Student: The target is a group 1 truncated hemoglobin from a Myxococcales bacterium: MSQTIYDKYGFDAISTIVHDFYGRVLKCDVTAPYFKGYNMERIIKHQTEFLCMLLGGPAKYKGRELEMAHRNLAISEEAFDEVADLLDETLEDHGLTDDEREAVIGAVGATRGVIVRET

The starting antibody Fv is: VH: QVQLVQSGAEVKKPGASVKVSCKASGYSGGINLISWVRQAPGQGIEWMGWIIIIVGTTNYAQKVQGRVTMTTDRSTSTAYMDLRSLRSDDTAVYYCARESLVFLFPASGYPGDYVWGQGTTVTVSS VL: DVVMTQSPLSLPVTLGQPASISCRSSQSLLSDYGYNQLNWFQQRPGQSPRRLIYKASNRASGVPDRFSGSGSGTDFTLKISRVEAEDVGFYYCMQDLEVPYTFGGGTKVEIK

Predicted structure:
């Protein structure tokens, strides 16, 4: 059995990455406004469990994101690209390989058509 | 809108294998998670597992662990479920079901429909 | 595995009258995020299932408002406020809190 990315890094490392990532997002003028009014502790917990599942860890995250009900947020191409860049930089800073980062960023890219409002 | 189209009905003998396909069309984006379930004649619905298409991550129900393999062909947006060592009690309608997951943004976008394929009847008889 | 128990197994109803289906789980379905991971599916005769309710009480897109879900923890209810002819079929609850996902045994709704 090949080692999953989750098996290689573990929950604590992934949790640290997600905390660091959202710290960067909240400091960036382009991305921070999309998170105004949300409980960031809950968001970070939710996204940590999602990333763990995506990377082969426990299947604790199920179904749709619970904050999806706060709809009609028009996310720009610029904000989407910057969030993806911040995540990629955070993953790199925490030692993920090029192939591992590509797997995560590829999954992010798959969400573009759902997240970005088209013109 | 997303539609899932499954391969056609199969008649198999005990000990054989079956591979059911599930092709998504009308793609709306998101991280696609494909679940496989089955419904034996006159019975309820049994979950068999899921696969996350973009990364290939799988989770199988313990009852079918060792006999099932779920795979994807990302170029054709198709998921596959291969069930081996068939027994007569594997006779059922097999369904794929898609849900779309969204990552990173808390209140963004369209989460995608939870959609079922039309079903594939697999009959296992001696 | 989380055991899901539905009642009744058969529910004859009169057109235009309300109907109610119960689902009980062997453990709490309340997630760490504060939502109950309970779904309701409808399977009309000869069709594949469709989702009616997710997270216990949220109506899926395109589902008429005569369908509603309620409950928390281990006890959940699907209600149809006024049964119509097209509501005939099987109804299933499903938990998606933990793998393996598990379904209730189903409730057959039919017009008496």

Tutor: Every structure and every effect on binding here is computed, not measured.

Student: With the antibody's heavy chain (HC) and light chain (LC) each numbered sequentially, what does HC I52G + LC Y33R do?

Tutor: That design is predicted to bind much more weakly, so the start remains the running best. HC I52 rests against target L54, while LC Y33 lies along target K45 and H46 and hydrogen-bonds to E49 and the H46 backbone. Glycine removes a hydrophobic side chain, and arginine may be repelled by target K45, but the variant has no reliable pose to confirm either explanation.

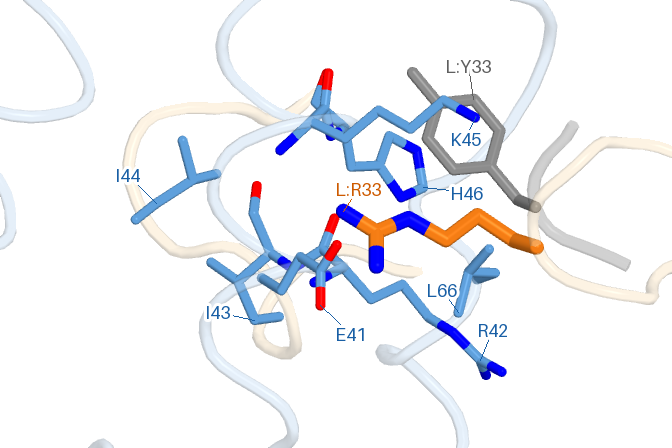
LC Y33R is overlaid on the earlier pose, with the old side chain gray, the new one orange and target residues, including K45 and H46, blue. Dashes in these pictures mark polar contacts in a single prediction; the description keeps to bonds found in a majority of the models.

Student: What about HC A107D?

Tutor: It is predicted to bind more tightly and becomes the running best. The alanine, in CDR-H3, touches target Y38. The aspartate reaches target R71 and L73 and hydrogen-bonds to the backbone of R71 and N72. A carboxylate is a good partner for a loop's exposed NH groups, which probably explains the gain.

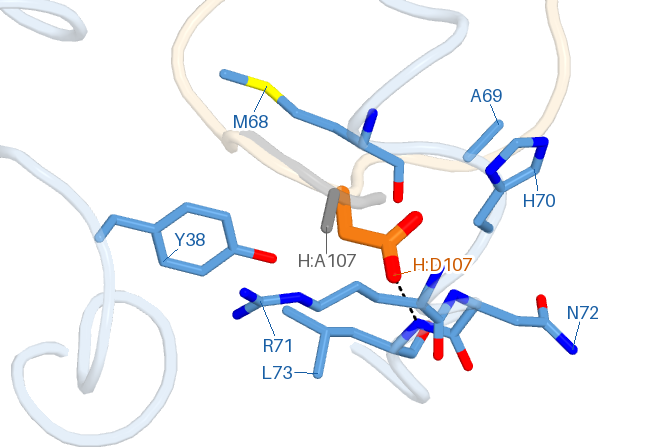
HC A107D is shown with target Y38, R71, N72 and L73.

Student: And HC I54Y?

Tutor: The design is predicted to bind more weakly, so isoleucine stays. In CDR-H2, tyrosine keeps the contact with target A107 and adds G106 and A110. However, HC V102 loses target T111 and HC L104 loses target L87, so the bulky ring may disturb how CDR-H3 sits.

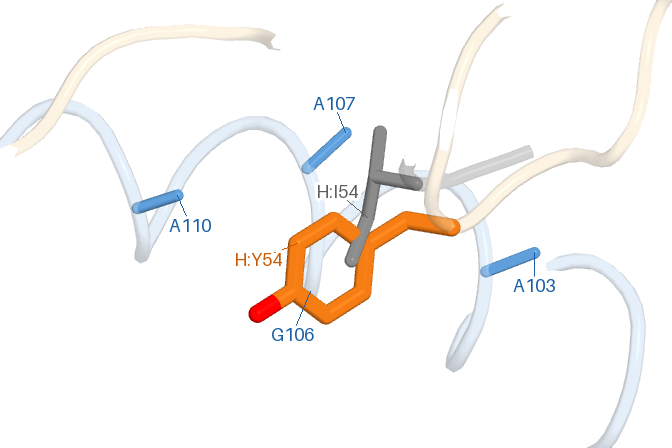
HC I54Y appears beside target G106, A107 and A110.

Student: How does HC I54V + HC D107A fare?

Tutor: Against the running best, it is predicted to bind more weakly. Valine still meets target A107. Alanine touches target H70 and L73 but cannot make the aspartate's hydrogen bonds, which seems the likelier cost, though the edits come together.

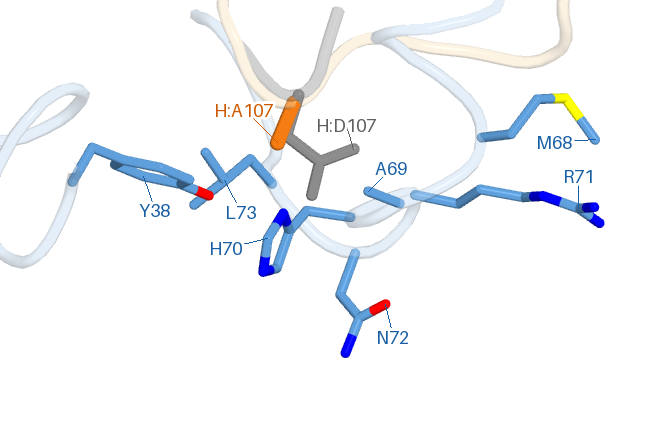
HC D107A is drawn with target H70, R71, N72 and L73.

Student: What happens with HC F103L + HC D107G?

Tutor: This pair is predicted to bind far more weakly. HC F103 fits among target Q47, F50, L51 and V108, and leucine retains only F50 and V108. Glycine merely grazes the target loop that the aspartate holds. CDR-H3 thus gives up both hydrophobic packing and hydrogen bonds, and either loss could matter.

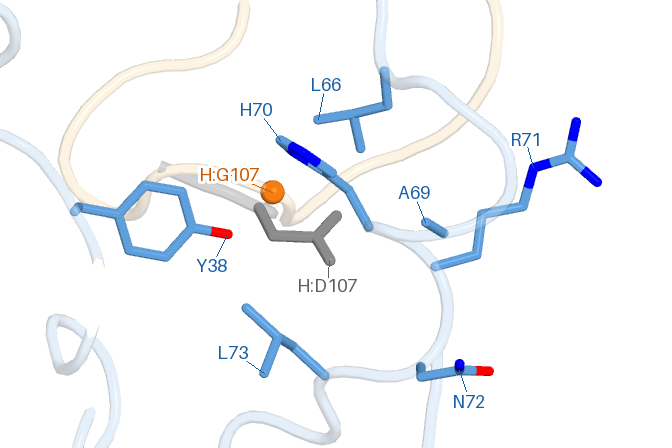
HC D107G is shown near target Y38, H70, R71 and L73.

Student: And HC V102R + HC D107L?

Tutor: It is predicted to bind more weakly, and neither edit is kept. Arginine exchanges valine's contacts with target T111 and I115 for V114. Leucine settles against target Y38 and L66, but that packing may be a poor substitute for the aspartate's hydrogen bonds.

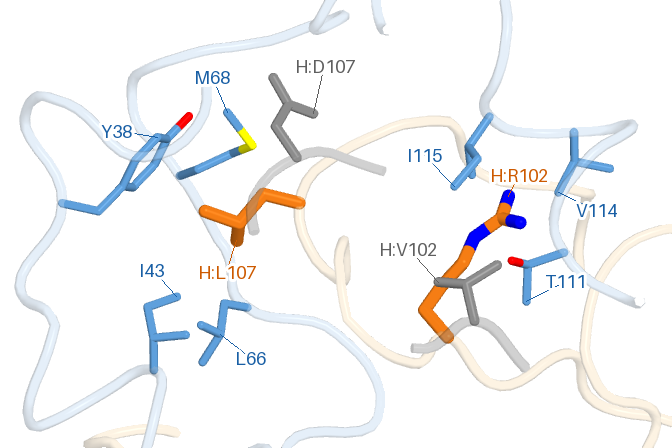
HC V102R + HC D107L appears with target Y38, L66, T111, V114 and I115.

Student: What does HC F103I do alone?

Tutor: With that single edit, the design is predicted to bind much more weakly. No trustworthy pose emerges, so the new contacts are unknown. Presumably a smaller, branched side chain cannot fill the ring's space between target F50 and V108, which would also fit the leucine design.

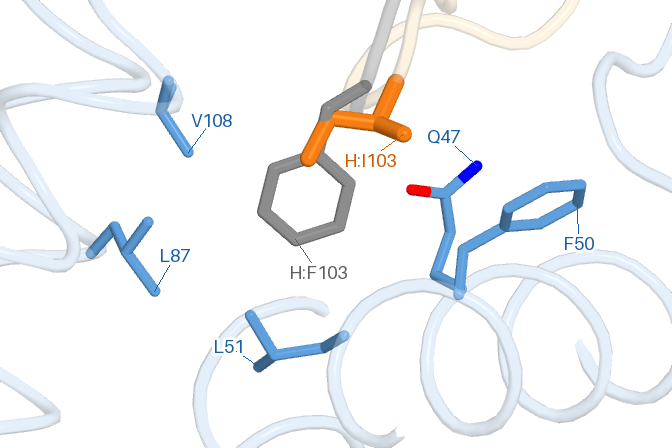
HC F103I is drawn among target Q47, F50, L51 and V108.

Student: How about HC G30Q?

Tutor: This too is predicted to bind far more weakly. In CDR-H1, the glycine's backbone hydrogen-bonds to that of target A110. Such a close approach may leave little room for a side chain, although the variant's pose is too uncertain to show it.

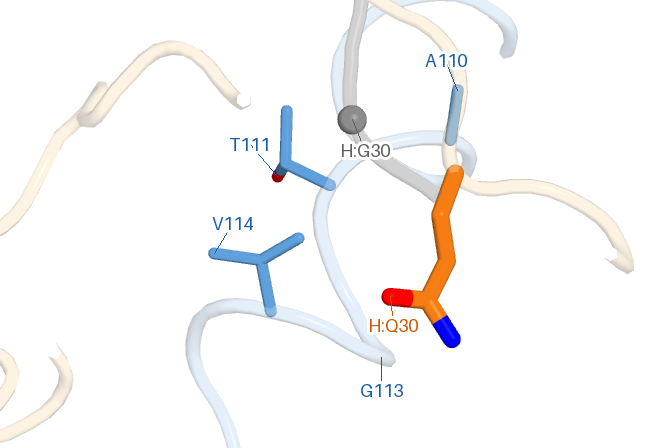
HC G30Q is shown beside target A110, T111 and V114.

Student: What comes of LC D32G + LC Y35F?

Tutor: The result is predicted to bind more weakly, leaving the running best unchanged. In CDR-L1, glycine trades a salt bridge with target K45 for a backbone hydrogen bond to R42, and the ring at LC 35 moves from target L66 to E65. LC Y33 also loses its hydrogen bond to target E49. The lost polar pairings may outweigh the new one.

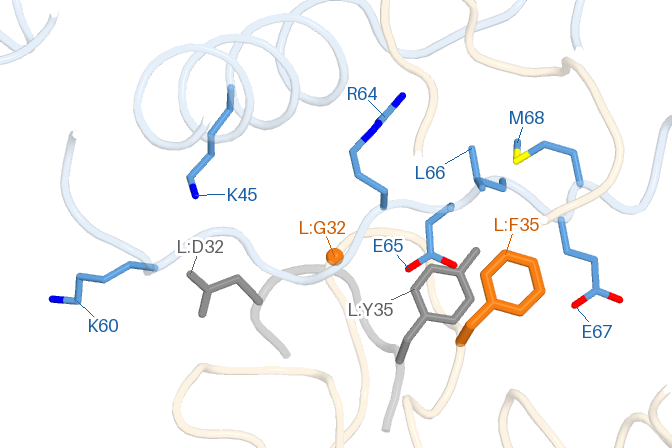
LC D32G + LC Y35F appears with target K45, E65 and L66.

Student: What about HC L33M + LC Y33I + LC Q37Y + LC L97F?

Tutor: This design is predicted to bind more tightly, and all four edits carry forward. LC I33 touches target H46 and L66, giving up the tyrosine's contacts with R42, K45 and E49. The other three new side chains have little or no contact with the target. LC K55 gains a salt bridge to target E65, which may help, but the contacts do not clearly explain the outcome.

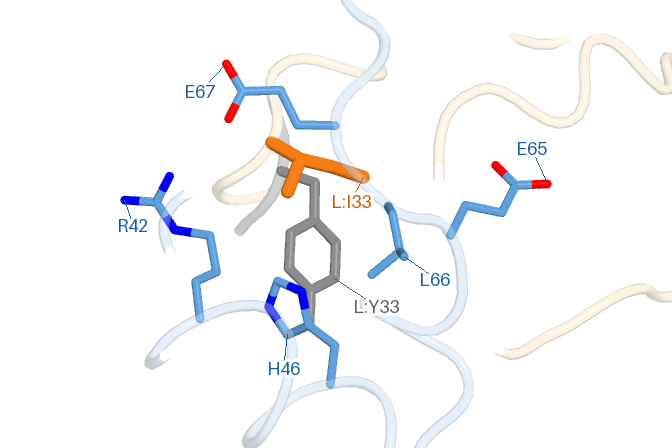
LC Y33I is shown near target H46, E65 and L66, with the old binder overlaid on the new pose.

Student: And HC S108V + LC Y101F?

Tutor: The pair is predicted to bind more tightly, giving a new running best. Neither old side chain has a steady target contact in the preceding design. Now HC V108 meets target I75 and LC F101 meets target Y61, while HC D107 adds a hydrogen bond to the target H70 backbone. Extra nonpolar packing plausibly helps at either site.

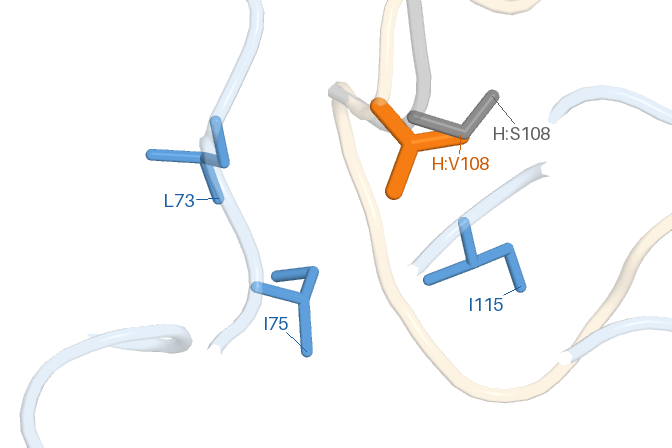
HC S108V is drawn with target L73, I75 and I115.

Student: What does HC P106H do?

Tutor: It is predicted to bind much more weakly. Proline nestles against target F35, Y38, I43 and E67. Histidine keeps F35 and Y38 and adds L73, but the pose shifts, and HC E99 loses its hydrogen bond to target Y61. Proline's compact, rigid ring probably helps hold CDR-H3 in shape.

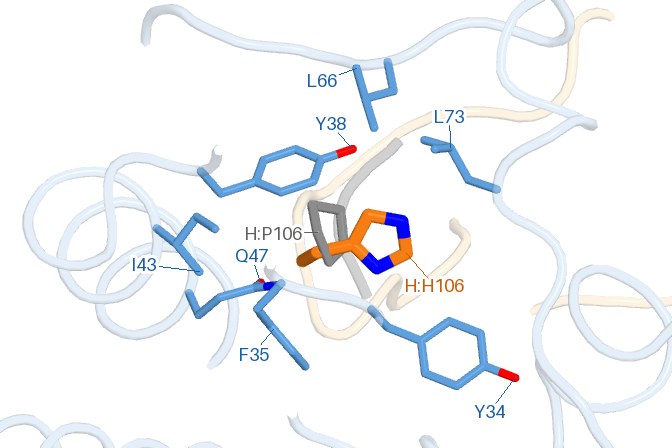
HC P106H appears among target F35, Y38, I43 and L73.

Student: And HC P106I + LC Y37L?

Tutor: Again the design is predicted to bind far more weakly. Isoleucine preserves the contacts with target F35, Y38 and I43 but lacks proline's backbone constraint. In the running best, LC Y37 lies against target R64 and hydrogen-bonds to E65, whereas leucine touches only K62. Either edit could be responsible, and both are dropped.

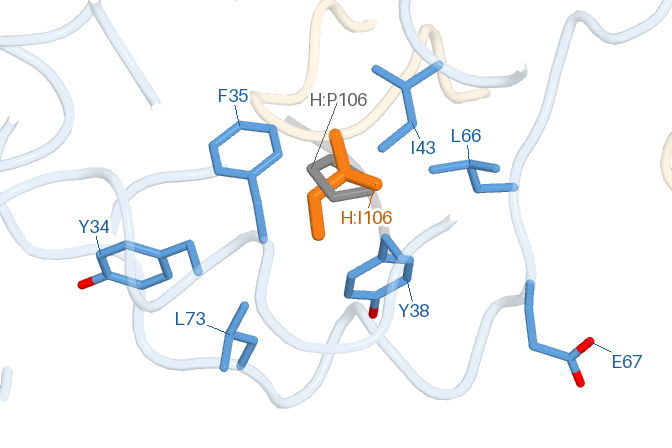
HC P106I is shown with target F35, Y38, I43 and L66.

Student: How does HC V55F + HC P111S fare?

Tutor: It is predicted to bind more tightly and takes over as the running best. In CDR-H2, valine touches target L54 and A103, and phenylalanine extends that to L55, V104 and A107. HC 111 has no steady target contact before or after. Fuller coverage of the hydrophobic patch is a likely reason, though serine could act through loop shape.

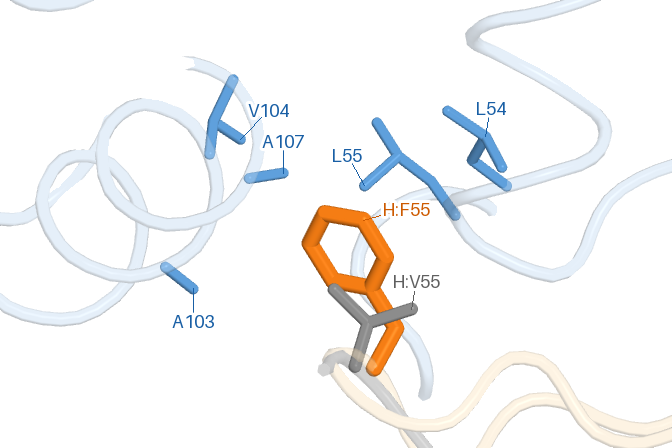
HC V55F is drawn against target L54, L55, A103, V104 and A107.

Student: What about HC M33L + HC F55V + HC D107A + LC Y37E?

Tutor: That combination is predicted to bind more weakly and is set aside. HC 33 shifts from target Y61 to K62, and valine keeps only target L54. Alanine touches only target Y38, losing the hydrogen bonds along H70 to L73. Glutamate just brushes target R64, where tyrosine covers K62, R64 and E65. Several losses probably add up.

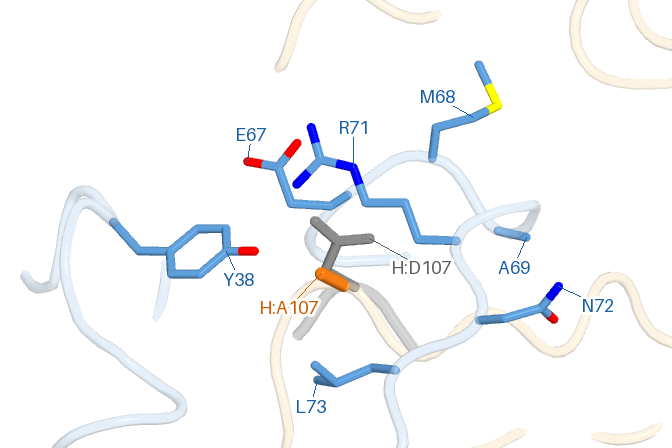
HC D107A appears with target Y38, R71, N72 and L73.

Student: And HC G30K + HC I31V?

Tutor: Compared with the running best, it is predicted to bind more weakly. Lysine reaches target V114, but the backbone hydrogen bond to A110 disappears. The shorter valine keeps target A107 while losing L54 and T111. This fits a preference for glycine at HC 30 without isolating it.

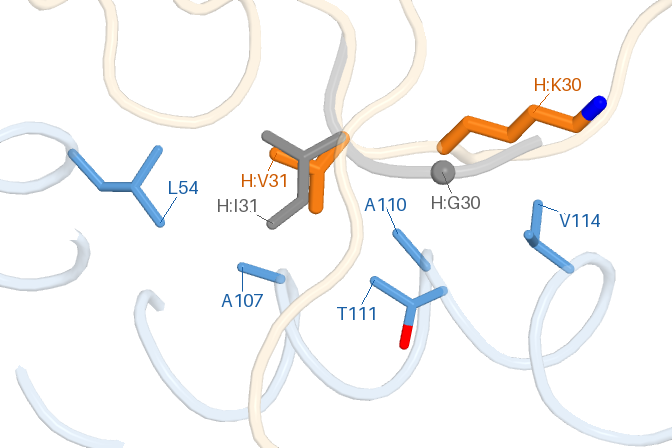
HC G30K + HC I31V is shown with target L54, A107, A110, T111 and V114.

Student: What happens with HC I54T + HC T57V + HC F105W + HC P106R?

Tutor: The design is predicted to bind much more weakly, so none is kept. Threonine loses target G106 and scarcely reaches A107, and valine loses the hydrogen bond to the target L54 backbone. Tryptophan retains phenylalanine's contacts and adds others, including target Y34 and A79, while arginine leaves target I43 and hydrogen-bonds to Y38 and the Y34 backbone. But the pose shifts, suggesting that the larger side chains fit only by displacing the binder.

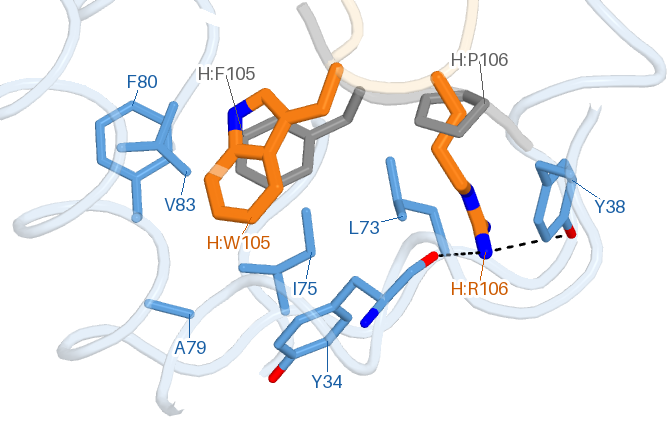
HC F105W + HC P106R is drawn with target Y34, Y38, I75, A79 and F80.

Student: Which design is best overall?

Tutor: The one that adds HC V55F + HC P111S to the earlier retained edits, HC L33M + HC A107D + HC S108V + LC Y33I + LC Q37Y + LC L97F + LC Y101F. It is predicted to bind far more tightly than the start, with a confidently modelled interface. Its sequence is: VH: QVQLVQSGAEVKKPGASVKVSCKASGYSGGINMISWVRQAPGQGIEWMGWIIIIFGTTNYAQKVQGRVTMTTDRSTSTAYMDLRSLRSDDTAVYYCARESLVFLFPDVGYSGDYVWGQGTTVTVSS VL: DVVMTQSPLSLPVTLGQPASISCRSSQSLLSDIGYNYLNWFQQRPGQSPRRLIYKASNRASGVPDRFSGSGSGTDFTLKISRVEAEDVGFYYCMQDFEVPFTFGGGTKVEIK

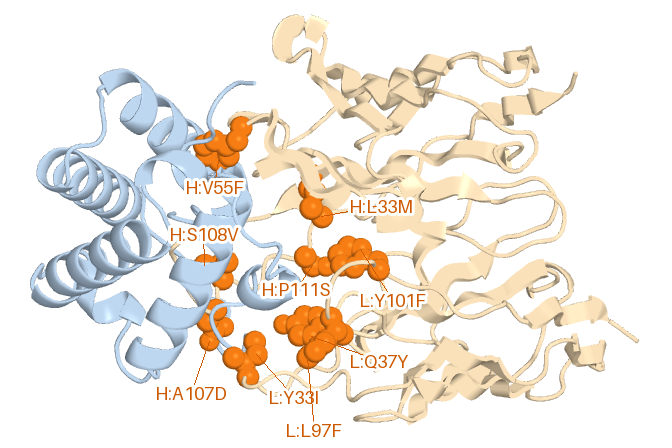
The final complex has the target in pale blue and the binder in pale orange, with side chains that differ from the start as orange spheres.

Student: So what does this target want from a binder?

Tutor: The predictions favor a hydrophobic CDR-H3 lodged among the target's helices, with an aromatic ring at HC 103 against target F50 and V108, and proline at HC 106 against target F35 and Y38. Between them, HC L104 and HC F105 pack around target V83, though neither is edited alone. At HC 107 they favor aspartate, bonded to the target's loop backbone from H70 to L73.

Around that core, they favor glycine at HC 30 and isoleucine at HC 54. Phenylalanine at HC 55 and LC 101 and valine at HC 108 add nonpolar packing, with support only from combined edits. The predictions argue against long side chains at HC 30, smaller aliphatic ones at HC 103, and replacing HC P106 or HC D107. They also disfavor bulk that gains local contacts while unseating CDR-H3.